# Changing a minibinder against an SsgA family regulator

The target is an SsgA family sporulation and cell division regulator from Nocardioides. Its binding site spans a patch of beta strands, with a loop and helices alongside.

Target sequence: MPSHEQHQPGSPRPGKHLGDPMNMSGGGHTLSDVALDITVECMDDRGIRHEIDTVLGYRSSDPFAVAMTFVTADGNLVWTFGRDLLMRGTEKPTGEGDVHVAPAIGLSGRAMVSIELSSPDGHLVLLARSSDINDFLDRTAAIVAPGAESDFFDADLLISQVLSA

Starting minibinder, 83 residues: MLVEAINKNDELIEVEVDEEKFEKIKDDLIEKAKEEAEDADEDILEYLFLLKDDNDDSDYLRVFLFILTKNGPRYVDSRKLKL

Folding the sequences together gives this model.
Amino acid sequence: MPSHEQHQPGSPRPGKHLGDPMNMSGGGHTLSDVALDITVECMDDRGIRHEIDTVLGYRSSDPFAVAMTFVTADGNLVWTFGRDLLMRGTEKPTGEGDVHVAPAIGLSGRAMVSIELSSPDGHLVLLARSSDINDFLDRTAAIVAPGAESDFFDADLLISQVLSA
Amino acid sequence: MLVEAINKNDELIEVEVDEEKFEKIKDDLIEKAKEEAEDADEDILEYLFLLKDDNDDSDYLRVFLFILTKNGPRYVDSRKLKL
């Protein structure tokens, strides 16, 4: 068989999405195929540590992308970026656009994953437990194996959704 | 020799490794850290090694080196240590 070139329309663009309900409720499907509740840490300019309740989401209908939803008192903030970026970043520093993922170590020696998000509005470095990231990625791989994403992309379904608007 | 590693579930495990290969990997990583710190005029406070067994076949460990600096720990590099 000829070498299959991945038909990613480029990695999903990283970036902040201000509470877009259509991304969360498309097509009568209000939940991700994988939704994992985790806690991530960040440190502000004063060295104060903050914990942020976060949901990692994945849908086979958008098989190249993962979503991080930060649950805050003022509402939810969603970042979408490439699953491949997240997978590679657990092994070595990997960056694409506004998102950088790298192996990290906590002060207690715990294996962590650093996720750096940049936008015109700000810059945020998050630490997540490596085991939480691995658990999430394993769950997504059980639904859509890495390298098989094109098999789950349905151009006819996408066209149908556009035409029915 | 037996070394401690962390598997994909964040559990400590003991793994038998070739001592000569492991020591060479550590030396190479330390040398890289020293070169980078010298170029950046940075003080290394501590070397922090992390060994992970995240692959399904368990045919290698990934050896990470971080250095502790005044600004906290930072990634230097990693190597595969074949089992």

The binder lays hydrophobic side chains over target P93, P103, A104, I105 and A111, and pairs charges with target E91, R110 and D138. All structures and binding outcomes here are computed predictions, with nothing measured at the bench. Each mutant is built from and compared with the best design so far, called the reference.

## L50V

Binder L50, a strand residue resting on target A111, becomes valine. The mutant is predicted to bind far more weakly, and it cannot be placed on the target with confidence. Valine is also hydrophobic, but it may be too short to reach the small alanine side chain.

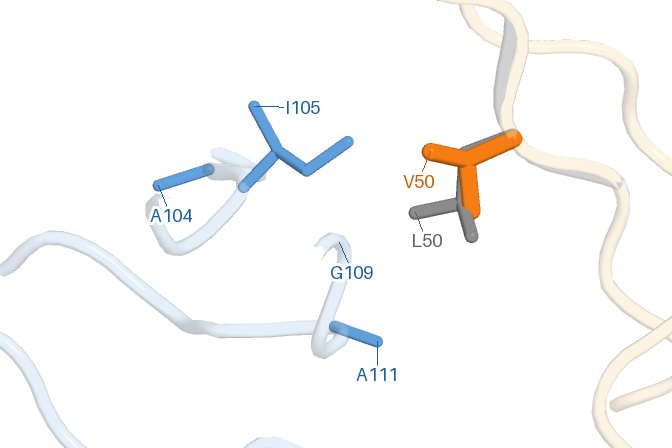
L50V overlaid on the reference pose, with the old side chain in gray, the new one in orange, and target A104, I105, G109 and A111 in blue. Each close-up shows one of several predicted models, with close polar atoms joined by dashes; the text goes by what most predictions agree on, which may be fewer bonds.

## D10N

Binder D10 forms a salt bridge with target R110, and asparagine keeps its shape while removing the charge. This change is expected to hurt. No reliable binding arrangement emerges, which suggests that the carboxylate matters at this polar part of the site.

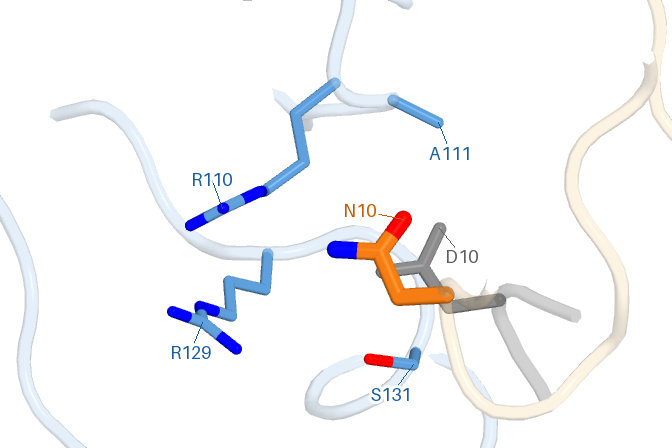
D10N beside target R110, A111, R129 and S131.

## L48K, K52F and Y75H

In the binder's strands, L48 grazes target I105, K52 hydrogen-bonds to target S130, and Y75 lies against target P93 and P103. With lysine, phenylalanine and histidine in their places, the mutant ranks far lower. Its position on the target is uncertain. Phenylalanine cannot make lysine's hydrogen bond, but any of the changes could be responsible.

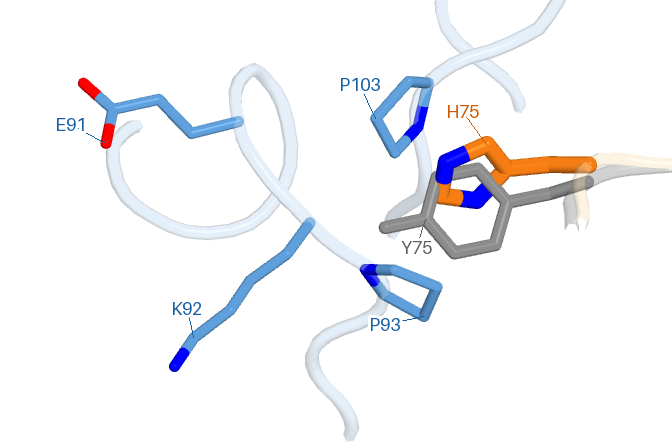
Y75H overlaid on the reference pose, near target P93 and P103.

## Y75V

Valine replaces binder Y75, whose ring touches both target prolines. The modelled interaction gets much weaker, with no dependable pose. Aromatic rings stack well on proline, and a small branched side chain probably cannot cover the same surface.

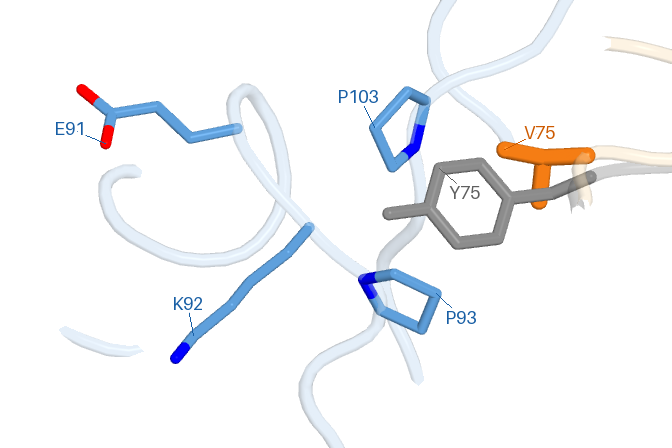
Y75V on the reference pose, with target E91, K92, P93 and P103.

## D10Y, D54Q and Y75W

This mutant alters binder D10, the partner of target R110, along with D54, a loop residue that brushes target N134, and Y75 on the prolines. It is expected to be a much weaker binder, and its placement is unresolved. Losing the charge at position 10 fits the D10N result, though that change is not isolated here.

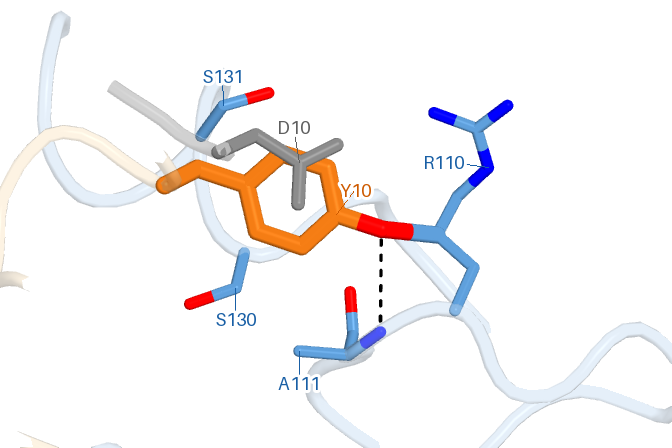
D10Y near target R110, A111, S130 and S131.

## N9S, D10M and Y75W

Binder N9, in a loop just reaching target S131, becomes serine. Methionine replaces D10 opposite target R110, and tryptophan replaces Y75 over the prolines. Predicted binding is far weaker, and no clear complex forms in the model. The missing aspartate is again a suspect, although the other changes may contribute.

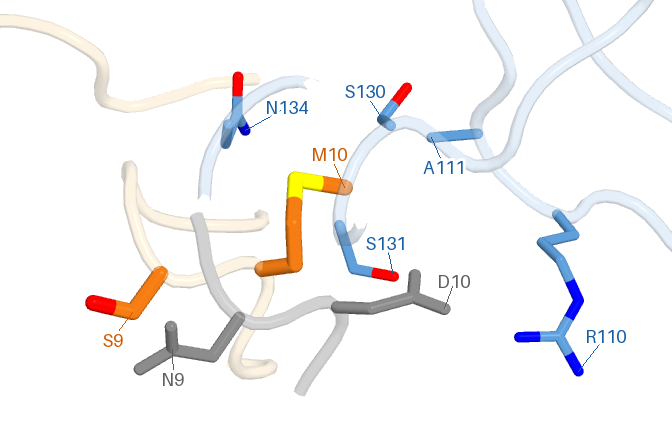
D10M and N9S with target R110, S131 and N134.

## R62Y, Y75K and S78Y

Binder R62 makes a salt bridge with target E91, which binder S78 only skims. Both become tyrosine, while Y75 on the prolines becomes lysine. Together these changes are expected to hurt badly. There is no trustworthy pose to inspect, but giving up a charge pair and the ring at position 75 is a plausible cause.

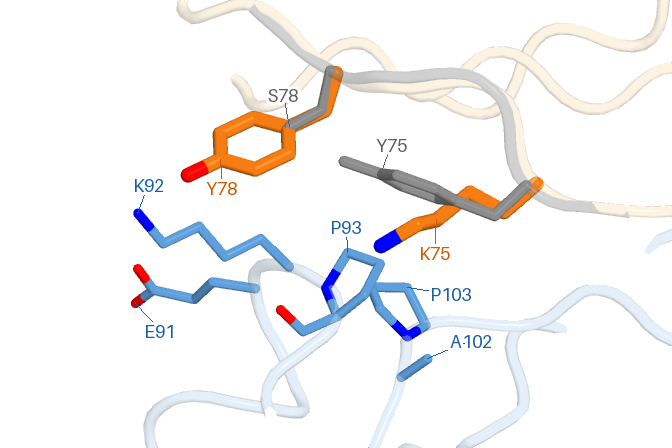
Y75K and S78Y overlaid on the reference pose, near target E91, P93 and P103.

## Y75W

Here the only change is tryptophan for binder Y75, against target P93 and P103. The mutant ranks about level with the reference, so tyrosine stays. Tryptophan touches both prolines too, suggesting that either large ring can serve. This shifts suspicion in the earlier Y75W combinations toward their other changes.

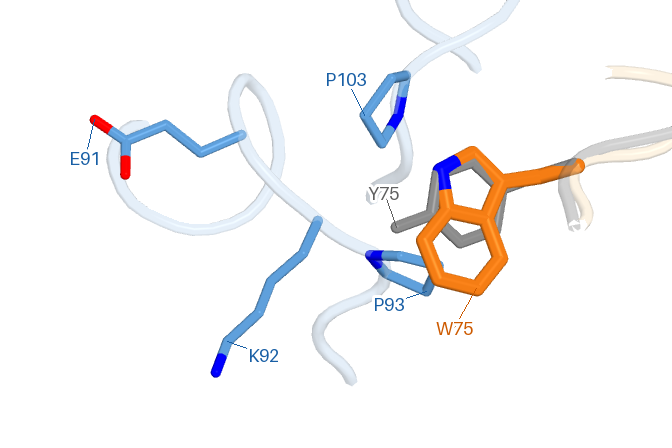
Y75W beside target E91, K92, P93 and P103.

## K8R

Binder K8 reaches from a loop to form a salt bridge with D138 on a target helix. With arginine there, the design is predicted to bind more tightly and becomes the reference. R8 keeps the salt bridge and also rests against target N134. Its broad, flat guanidinium group likely adds contact surface while supplying the same charge.

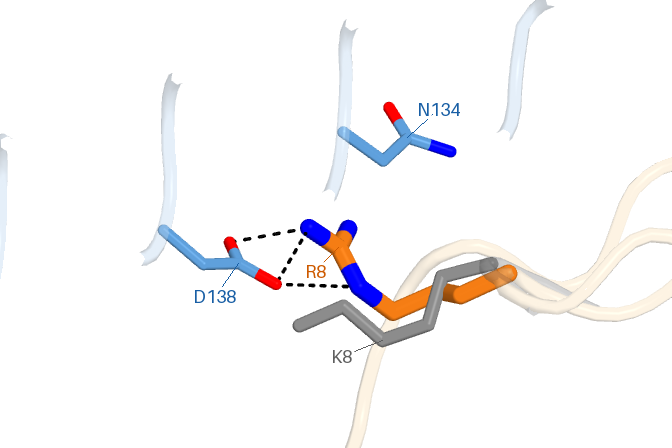
K8R with target N134 and D138.

## L50V with R8 in place

Valine again replaces binder L50 over target A111, now in the reference carrying R8. The mutant ranks much lower and has no convincing placement. Arginine's added contact apparently cannot make up for the shorter side chain.

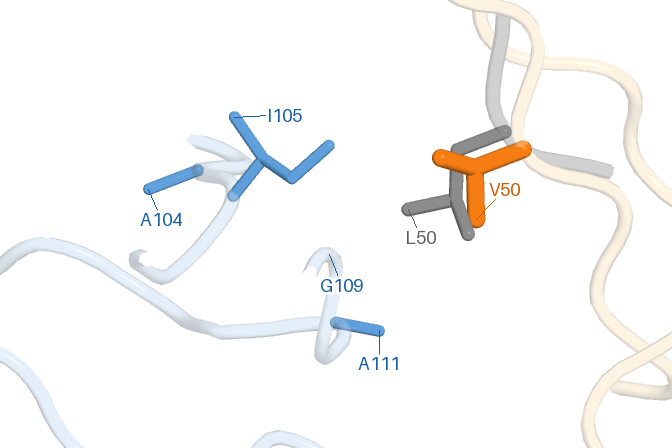
L50V near target A104, I105, G109 and A111.

## Y75L

Leucine takes the place of binder Y75 on target P93 and P103. The result is expected to be a far weaker binder. Leucine still touches both prolines, so the contacts alone do not explain the drop. Since tryptophan is tolerated, a broad aromatic face may matter more than hydrophobicity as such.

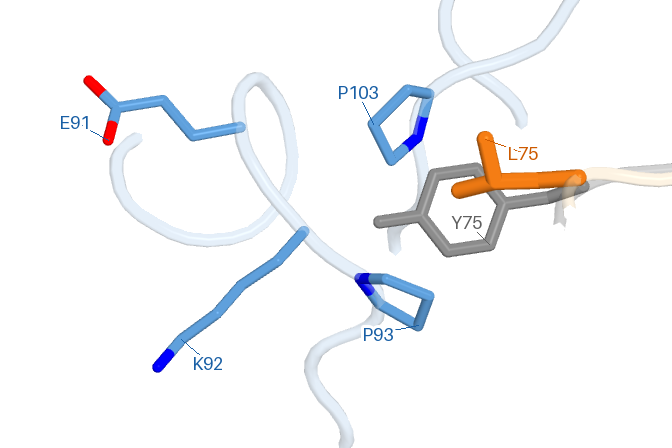
Y75L with target E91, K92, P93 and P103.

## R8Y, D10Y and S78R

Tyrosines replace binder R8, which contacts target N134 and D138, and binder D10, which pairs with target R110. Binder S78, at the fringe of target E91, becomes arginine. The modelled interaction gets far weaker and the pose is in doubt. Neither tyrosine can keep a salt bridge, which may account for the loss.

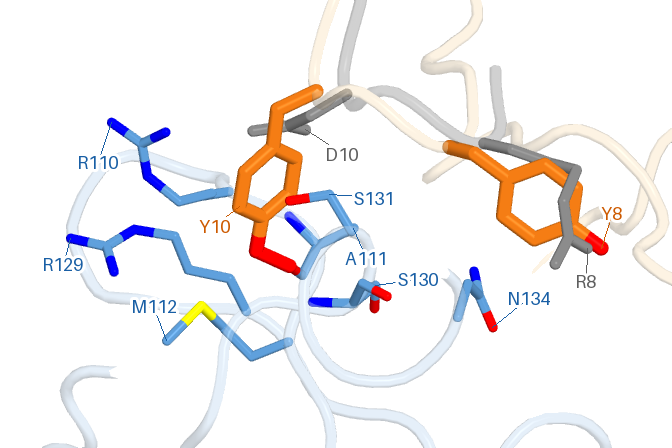
D10Y and R8Y near target R110, S131 and N134.

## L50Y, R62Y and F64K

These binder strand positions meet the target at A111 (from L50), E91 (from R62) and P103 (from F64). The mutant is predicted to bind much more weakly, with no reliable fit to the site. Crowding at position 50, a lost salt bridge and a charge on the hydrophobic patch are all possible reasons.

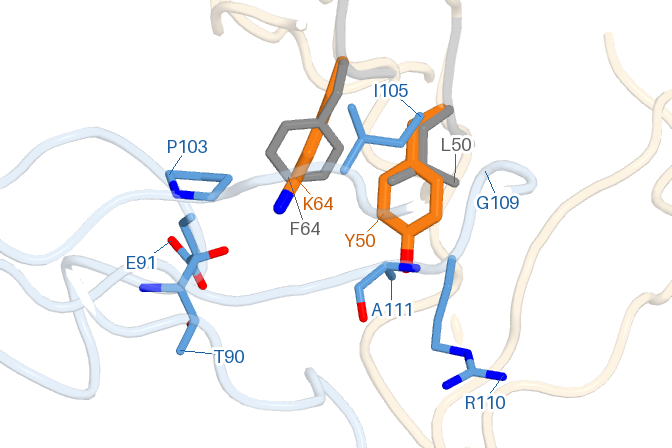
L50Y and F64K on the reference pose, with target E91, P103, I105 and A111.

## R8K, N9D and Y75W

Binder R8, against target N134 and D138, returns to lysine. N9, lightly touching target S131, becomes aspartate, and Y75 on the prolines becomes tryptophan. The combination ranks far lower.

K8 keeps the salt bridge but loses the contact with target N134, D9 still grazes target S131, and W75 touches target K92 as well as the prolines. Undoing K8R probably explains part of the drop. N9D may also be costly, since it alone separates this mutant from the single Y75W mutant, though its contacts do not show why.

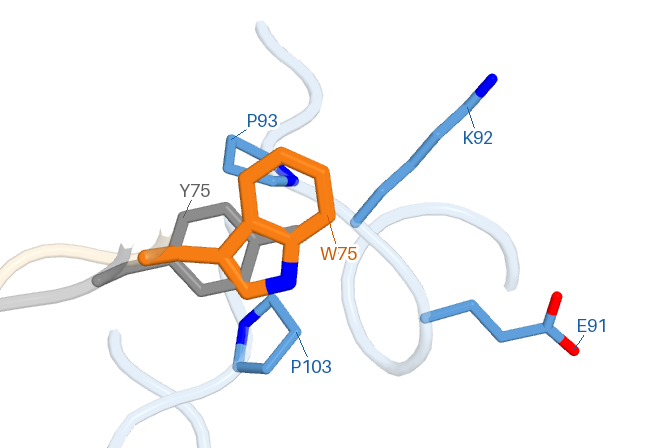
Y75W near target K92, P93 and P103.

## L50G

Glycine removes the side chain that binder L50 sets against target A111. This is expected to hurt severely, and the binder's position becomes uncertain. As with valine, lost reach is a likely cause, and glycine may also loosen the strand.

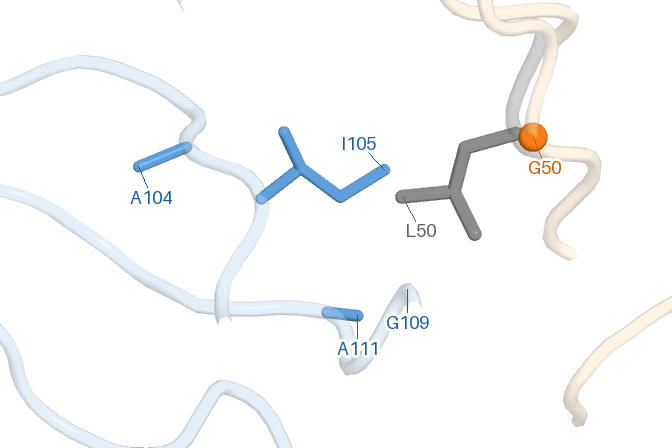
L50G overlaid on the reference pose, by target A104, I105, G109 and A111.

## I6V, L12E and E35K

Binder I6, in the first strand, makes glancing contact with target G109 and A111. Binder L12 in the next strand and E35 in the helix have no consistent target contact. With all three changed, the modelled interaction gets stronger, and this mutant becomes the reference.

V6 just brushes target A111, while E12 and K35 make no lasting contact. The clearest shift is at unchanged binder D10, which gives up its salt bridge with target R110 to rest on and hydrogen-bond with target S131. A small adjustment in how the binder sits could explain the gain, but no single change can be credited.

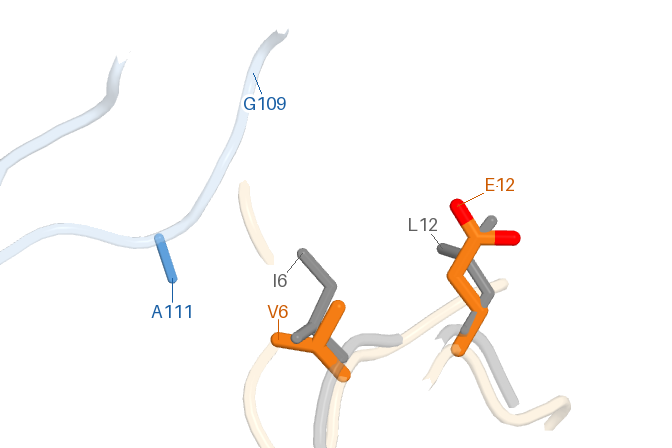
I6V and L12E with target G109 and A111.

## D10S, D54P and F66K

Serine replaces binder D10, now bonded to the side chain and backbone of target S131. Proline replaces loop residue D54, which has no regular target partner, and lysine replaces F66, which covers target P103, A104 and I105. This mutant is expected to be a much weaker binder, and no firm pose is found. Putting a charge on that hydrophobic surface is a likely cost, though its effect cannot be separated from the others.

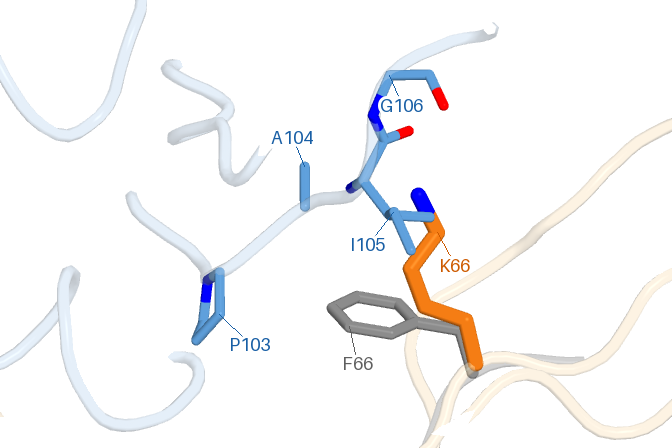
F66K on the reference pose, near target P103, A104, I105 and G106.

## The resulting design

The best design carries K8R together with I6V, L12E and E35K. It is predicted to bind far more tightly than the start, and its interface is modelled with confidence.

Final sequence: MLVEAVNRNDEEIEVEVDEEKFEKIKDDLIEKAKKEAEDADEDILEYLFLLKDDNDDSDYLRVFLFILTKNGPRYVDSRKLKL

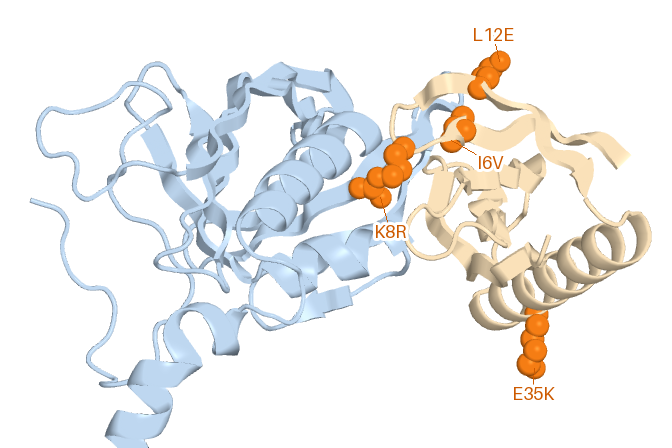
The final complex, with the target in pale blue, the binder in pale orange, and side chains that differ from the start as orange spheres.

## What this target wants from a binder

The predictions favor a hydrophobic sheet face over the target's strands. Binder L50 sits on target A111, L48 and P73 on target I105, F64 on target E91 and P103, and F66 across target P103 to I105. Leucine is preferred at position 50, where valine and glycine rank far lower. Position 75 favors a large aromatic ring against target P93 and P103, with tyrosine and tryptophan about equal and valine and leucine far behind.

Around that patch, the predictions favor polar partners. Arginine at binder position 8 outranks lysine and engages both target D138 and N134. Aspartate is preferred at position 10, whether it meets target R110 or S131. Binder K52 hydrogen-bonds to target S130 and binder R62 pairs with target E91, although neither is changed on its own.

The changes to avoid, as modelled, are shortening L50, removing the large ring at position 75 and neutralizing D10. Lysine on the hydrophobic face and aspartate at position 9 also look unfavorable, but that evidence comes only from mutants with several changes.